The target is the methylphosphotriester-DNA--protein-cysteine S-methyltransferase of Bacillota, possibly just one domain of it.

Target sequence: MTQYIDLHYNEDLSIDNIAQHFNISTGYLSRYFKSHLNVTVKEYLIAVRLKKARQDVLFSNYTILEIAYLHGFPNLKSFINAFKKVYHDTPAKYREKVRK

Starting nanobody, numbered sequentially rather than by an antibody scheme: EVQLVESGGGLVQAGDSLRLSCTASGRTSSIASSAWFRQAPGKEREFVSVIMWRVGRTDYADSVRGRFSISADSAKNTVYLQMNSLKPEDTAVYYCAVELERDDSDAGLDDFQGHWGQGTQVTVSS

Modelled complex:
């Protein structure tokens, strides 16, 4: 299940789409994530998106705007807020510290 | 470095179509995205549309989604805004803007950082 999310994380994934792909109920999928991973499906998806986006912040010349759209965030503000929460700086500031 | 030349503005009637053009010259290979903004009298400049050249993504303000279409001709370094079903509230100065490859701005589409054209007036009469 997590492998499928890891491959499709940048798409418009819903719990319904994921459940349909594996031919299981949404209730079973939710219980699986809570019991095995201690997170919701949404929390896991955001974490995957942030982890992948951080690689581009560090190692690509994509703009912060491009990175947000590439990794499936609905808008730049959402990306910046999620990134700051986990990494404690905005994406641009985080990149600047590493590249200097 | 990069210069932007806008054209295609004018006076039209409600329901008409109009196509704006923005041609870039200079170091155009460094352009990562191109956008259209507009500013009506007495209002703040607002986002209209963006095309992200390298990642092949476009986006639109909700007020124009389904009526406006952004496109590009990379061979001519030109971005177009096709404006259909125009309304009097679309009356504004329309600005072309670009974000360069190495811009490390956390500014969103509401405060787009980059190089700007001089603007072209679009007036839609009822």

Nothing here is measured: every structure and every outcome is a computed prediction.

## Trial 1

What does D59V + E99F + L100A do to the starting design? Predicted affinity is far lower, and no reliable pose emerges. Binder D59 and E99 originally hydrogen-bond to target Y69 and T63, while binder L100 only grazes T63. Valine and phenylalanine side chains cannot make those bonds, which may explain the drop.

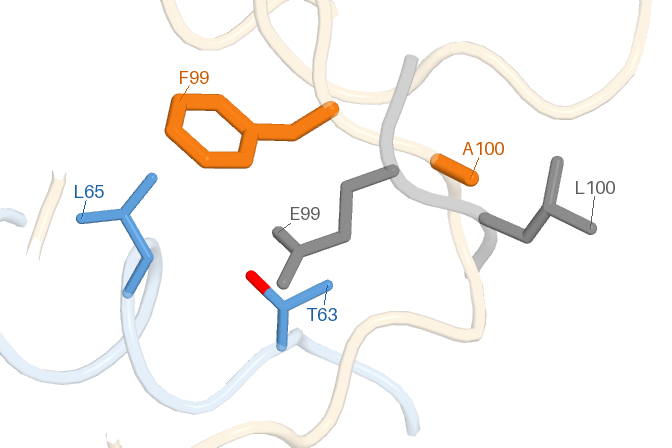
E99F and L100A near target T63 and L65, with old side chains gray, new ones orange and target residues blue. These views use one predicted model apiece and draw its polar contacts as dashes; the text follows the consensus of the predictions, so the two can differ.

## Trial 2

How does R54Y + G108S fare? It is far inferior by the score, with no dependable placement. Binder R54, in CDR2, bonds to the backbone of target N61, rests on Y62 and forms a salt bridge with E66. Tyrosine lacks the charge for that bridge, though the edit at binder G108, beside target L76, could also matter.

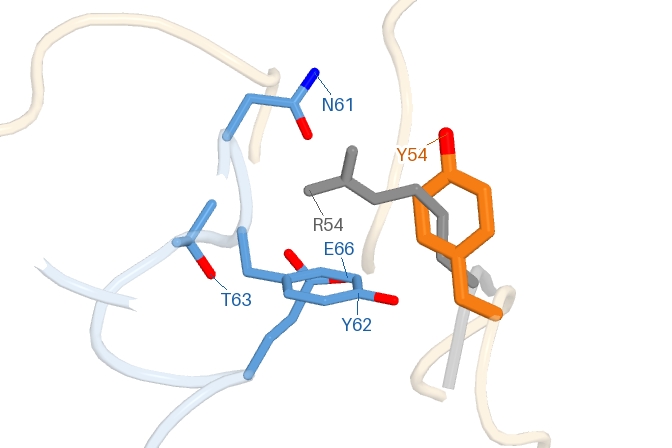
R54Y overlaid on the earlier pose, with target N61, Y62 and E66.

## Trial 3

What comes of S33G + R54K + R57N? Predicted affinity is much lower, and the pose is uncertain. Lysine keeps binder R54's charge but lacks arginine's flat, branched bonding group. Asparagine may be too short to reach the backbone of target Y69 as binder R57 does. Binder S33 only brushes target L65.

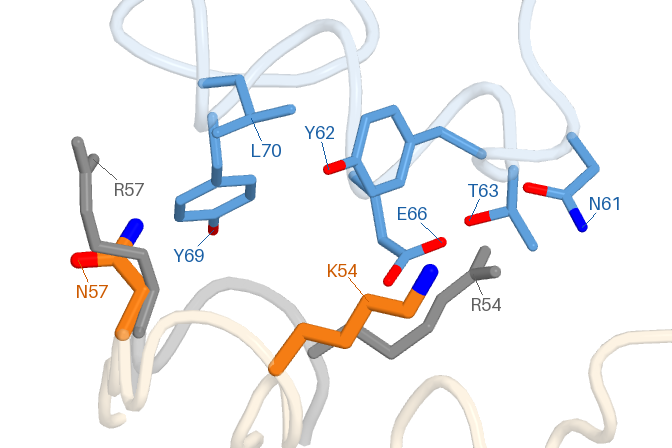
R54K and R57N overlaid on the earlier pose, with target N61, E66 and Y69.

## Trial 4

How does S105G + L109N compare with the start? By the score it is far inferior, and it has no trustworthy pose. Binder L109, in CDR3, lies against target L65, a hydrophobic partner that probably suits asparagine poorly. Binder S105 makes little contact, but glycine there could loosen the loop.

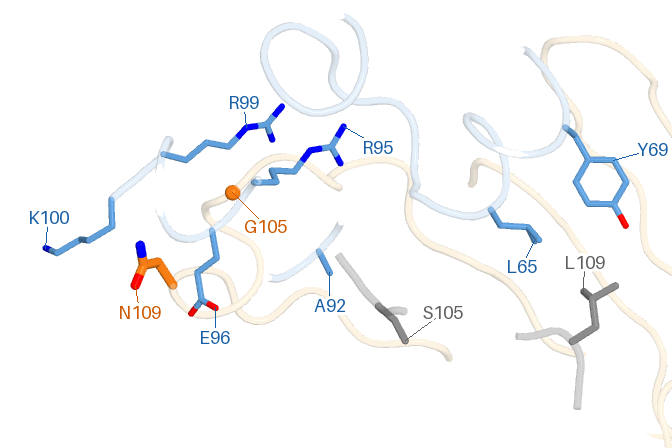
L109N and S105G overlaid on the earlier pose, with target L65 and A92.

## Trial 5

What follows from A32D + F112R? Predicted affinity is far lower, with no convincing pose. Both binder residues start at the fringe, A32 near target T63 and E66, and F112 near L65, so lost contacts explain little. An acid beside E66 or a charge beside L65 may be unwelcome.

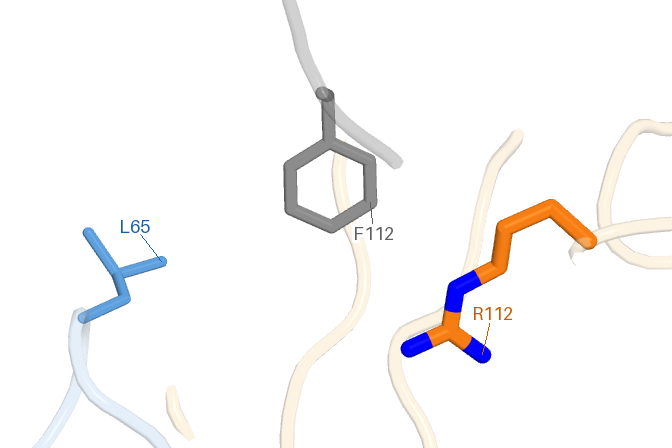
F112R overlaid on the earlier pose, with target L65.

## Trial 6

What is the effect of M52Y + R54N? The variant is far inferior by the score and cannot be placed with confidence. Binder M52 sits against target L65, E66 and Y69, where tyrosine would add bulk and a hydroxyl. Asparagine gives up binder R54's salt bridge to target E66. Either could be responsible.

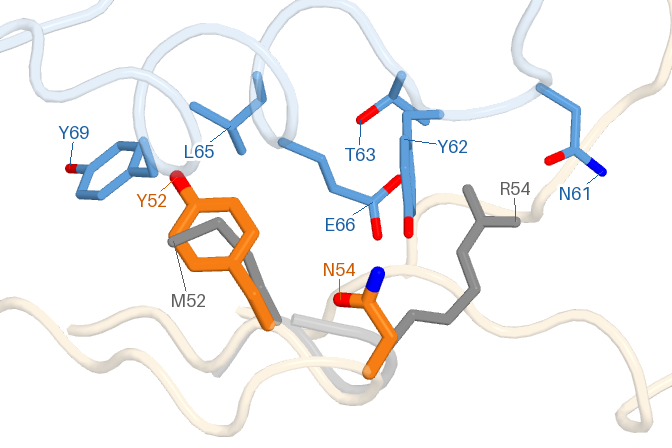
M52Y and R54N overlaid on the earlier pose, with target Y62, L65, E66 and Y69.

## Trial 7

How does M52K + S105D + D106E turn out? Predicted affinity is much lower, and the pose is unresolved. Lysine may be ill suited to binder M52's largely hydrophobic site by target L65 and Y69. The other edits add an acid near target I64 and lengthen binder D106, which bonds to target T90 and the A92 backbone. Their effects cannot be separated.

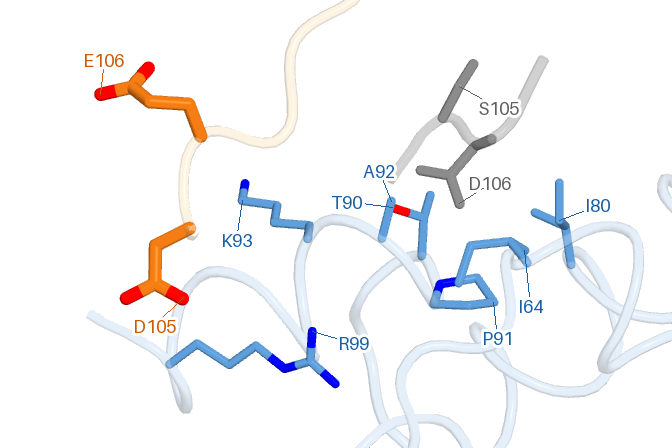
D106E and S105D overlaid on the earlier pose, with target I64, T90 and A92.

## Trial 8

What does V55I + D104N bring? Predicted affinity is higher, and this becomes the running best. Binder I55 keeps valine's contacts with target Y62, E66 and L70 and also reaches Y69, plausibly through its extra carbon. Binder N104 gives up the salt bridge to target R95 but stays against it, and now touches A92 and bonds to its backbone. Neither edit alone can claim the gain.

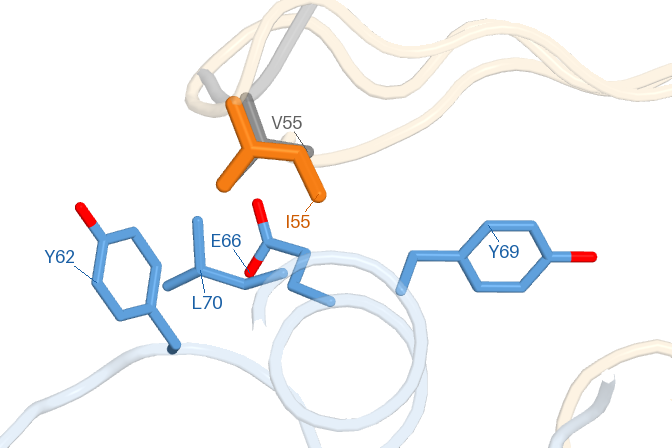
V55I with target Y62, E66, Y69 and L70.

## Trial 9

Where does S33D + N104V land? It is inferior to the running best by the score. Binder D33, in CDR1, gains a hydrogen bond to target T63 but sits near the like-charged E66. Binder V104 loses the bond to target A92 and the contact with R95. The binder's E99 also loses its bond to target T63. Repulsion and lost bonds probably outweigh the gains.

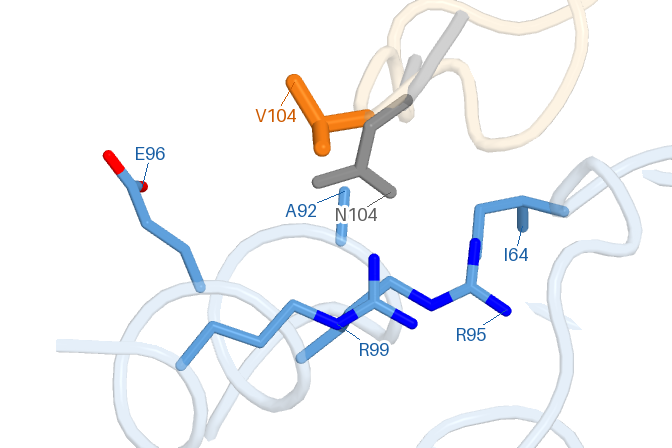
N104V with target A92 and R95.

## Trial 10

What happens with S33I + M52F + D103S? The result is superior by the score, so these edits join the running best. Binder I33 presses on target L65 and E66, which serine only skimmed. Binder F52 spans target L65, E66 and Y69, whereas methionine in the preceding design covers just L65 and Y69. Binder S103 stays peripheral. Fuller hydrophobic cover of this helix may be what helps, despite binder E99 losing its bond to target T63.

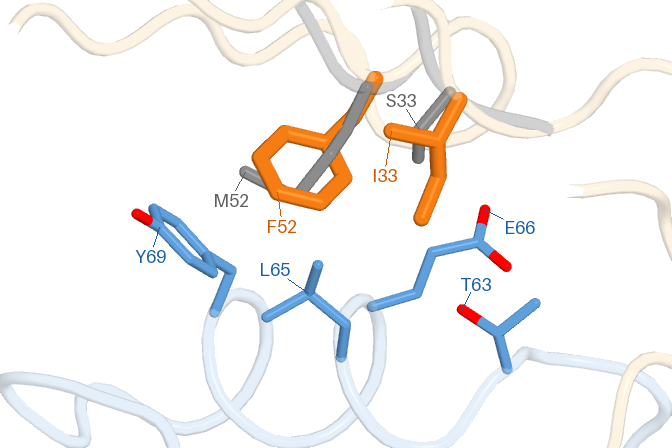
M52F and S33I with target L65, E66 and Y69.

## Trial 11

How does R57H + L100I + F112Y perform? Predicted affinity is far lower, and no credible pose remains. In the running best these binder residues make only glancing contact: R57 with target Y69 and L70, L100 with T63, and F112 with L65. The contacts do not explain so large a fall.

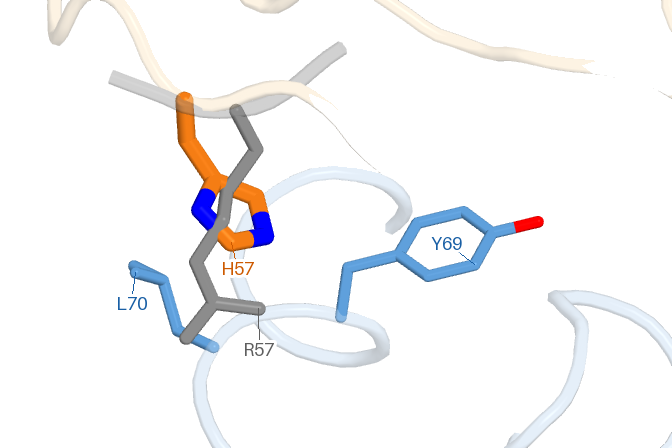
R57H with target Y69 and L70.

## Trial 12

What results from F52Y + R57K + N104K? The score rates it inferior to the running best. Binder Y52 retains only target L65, and although binder K57 settles against target Y69, binder D59 loses its hold on that ring. Binder K104 leaves target A92 and R95 for a salt bridge with E96. That bridge apparently cannot offset the losses.

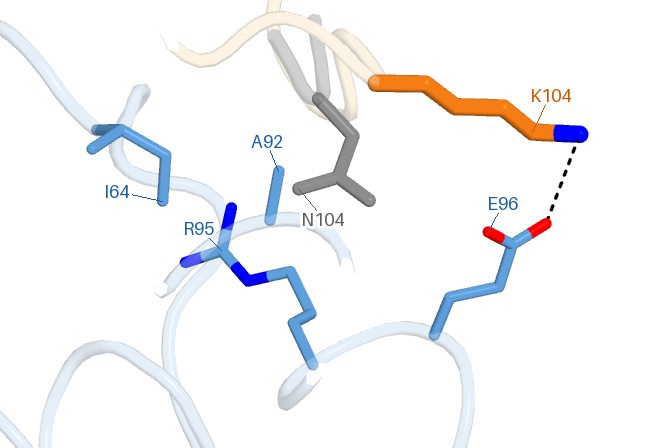
N104K with target A92, R95 and E96.

## Trial 13

What does L100W + S105G + D106G do? Predicted affinity is far lower. Binder G106 has no side chain to bond with target T90 and the A92 backbone or to lean on I80, and binder N104 also loses target A92. Binder W100 finds no lasting partner. CDR3 seems to lose its anchor, perhaps made worse by the flexibility of adjacent glycines.

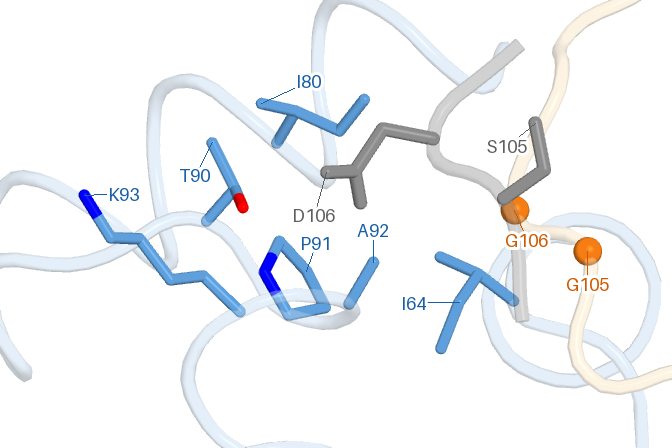
D106G and S105G with target I80, T90 and A92.

## Trial 14

How does A32K + R54N + N104V measure up? It is far inferior by the score, without a reliable pose. Binder K32 could in principle pair with target E66, but asparagine removes binder R54's bridge to it, and valine cannot make binder N104's bond to target A92. As in the other trials replacing R54, accompanying edits blur the cause.

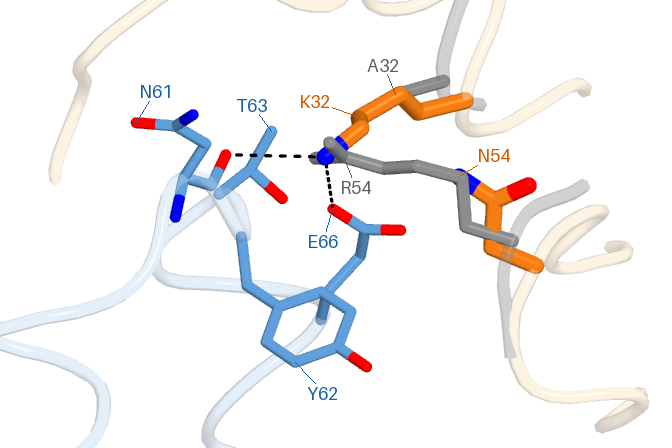
R54N and A32K with target N61, Y62 and E66.

## Trial 15

What does R57K + D106V + A107K change? Predicted affinity is lower than for the running best. Binder K57 gains a bond to the backbone of target Y69, and binder K107 only grazes target L76. Binder V106 still touches target I80 but loses the bonds to T90 and A92, which suggests that hydrophobic contact alone is insufficient here.

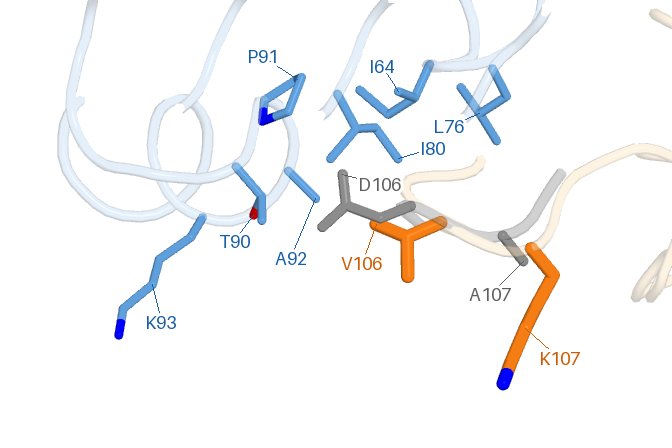
D106V and A107K with target L76, I80, T90 and A92.

## Trial 16

What is the outcome of E101K + R102G + D106E? Predicted affinity is higher, and the edits are kept. Binder E106 preserves aspartate's bonds to target T90 and A92, and its longer chain also reaches I64. Binder G102 makes a backbone-to-backbone bond with target N61, perhaps allowed by glycine's flexibility, while binder K101 just brushes N61. Binder N104 shifts its bond from target A92 to R95. The credit cannot be divided, but trial 7's large drop now seems more likely to stem from its other edits.

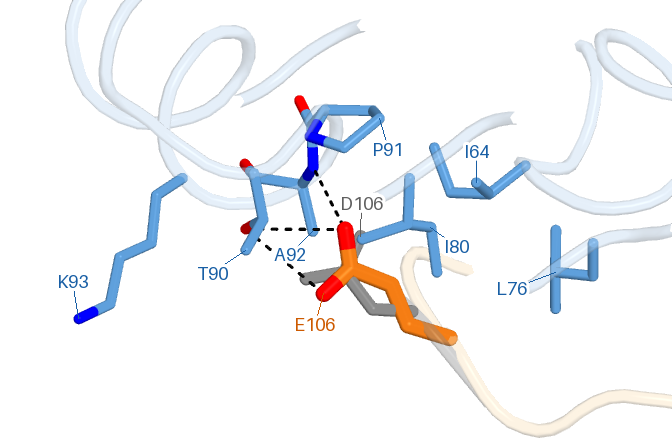
D106E with target I64, I80, T90 and A92.

## The resulting design

The best design overall combines S33I + M52F + V55I + E101K + R102G + D103S + N104 in place of D104 + D106E. It is far superior to the start by the score, although its predicted interface is only moderately confident.

Final sequence: EVQLVESGGGLVQAGDSLRLSCTASGRTSSIAISAWFRQAPGKEREFVSVIFWRIGRTDYADSVRGRFSISADSAKNTVYLQMNSLKPEDTAVYYCAVELKGSNSEAGLDDFQGHWGQGTQVTVSS

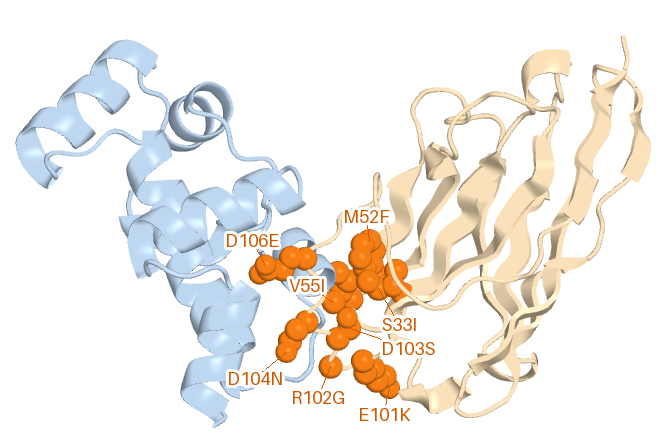
The whole final complex, with the target pale blue, the binder pale orange and side chains that differ from the start as orange spheres.

## What the target wants

The predictions favor hydrophobic cover of the target helix bearing L65, E66, Y69 and L70, supplied by binder I33, F52, I55, L109 and F112. Polar contacts surround it: binder R54 engages target N61 and E66, while binder R57 and D59 bond to target Y69.

In CDR3 they favor an acid at 106 to bond with target T90 and the A92 backbone, asparagine at 104 near target A92 and R95, and glycine at 102 beside target N61.

Designs fare worse when they replace binder R54, remove the acid at 106, put acids near target E66, or bring charged or polar groups against target L65. Every trial combines edits, so these preferences remain inferences.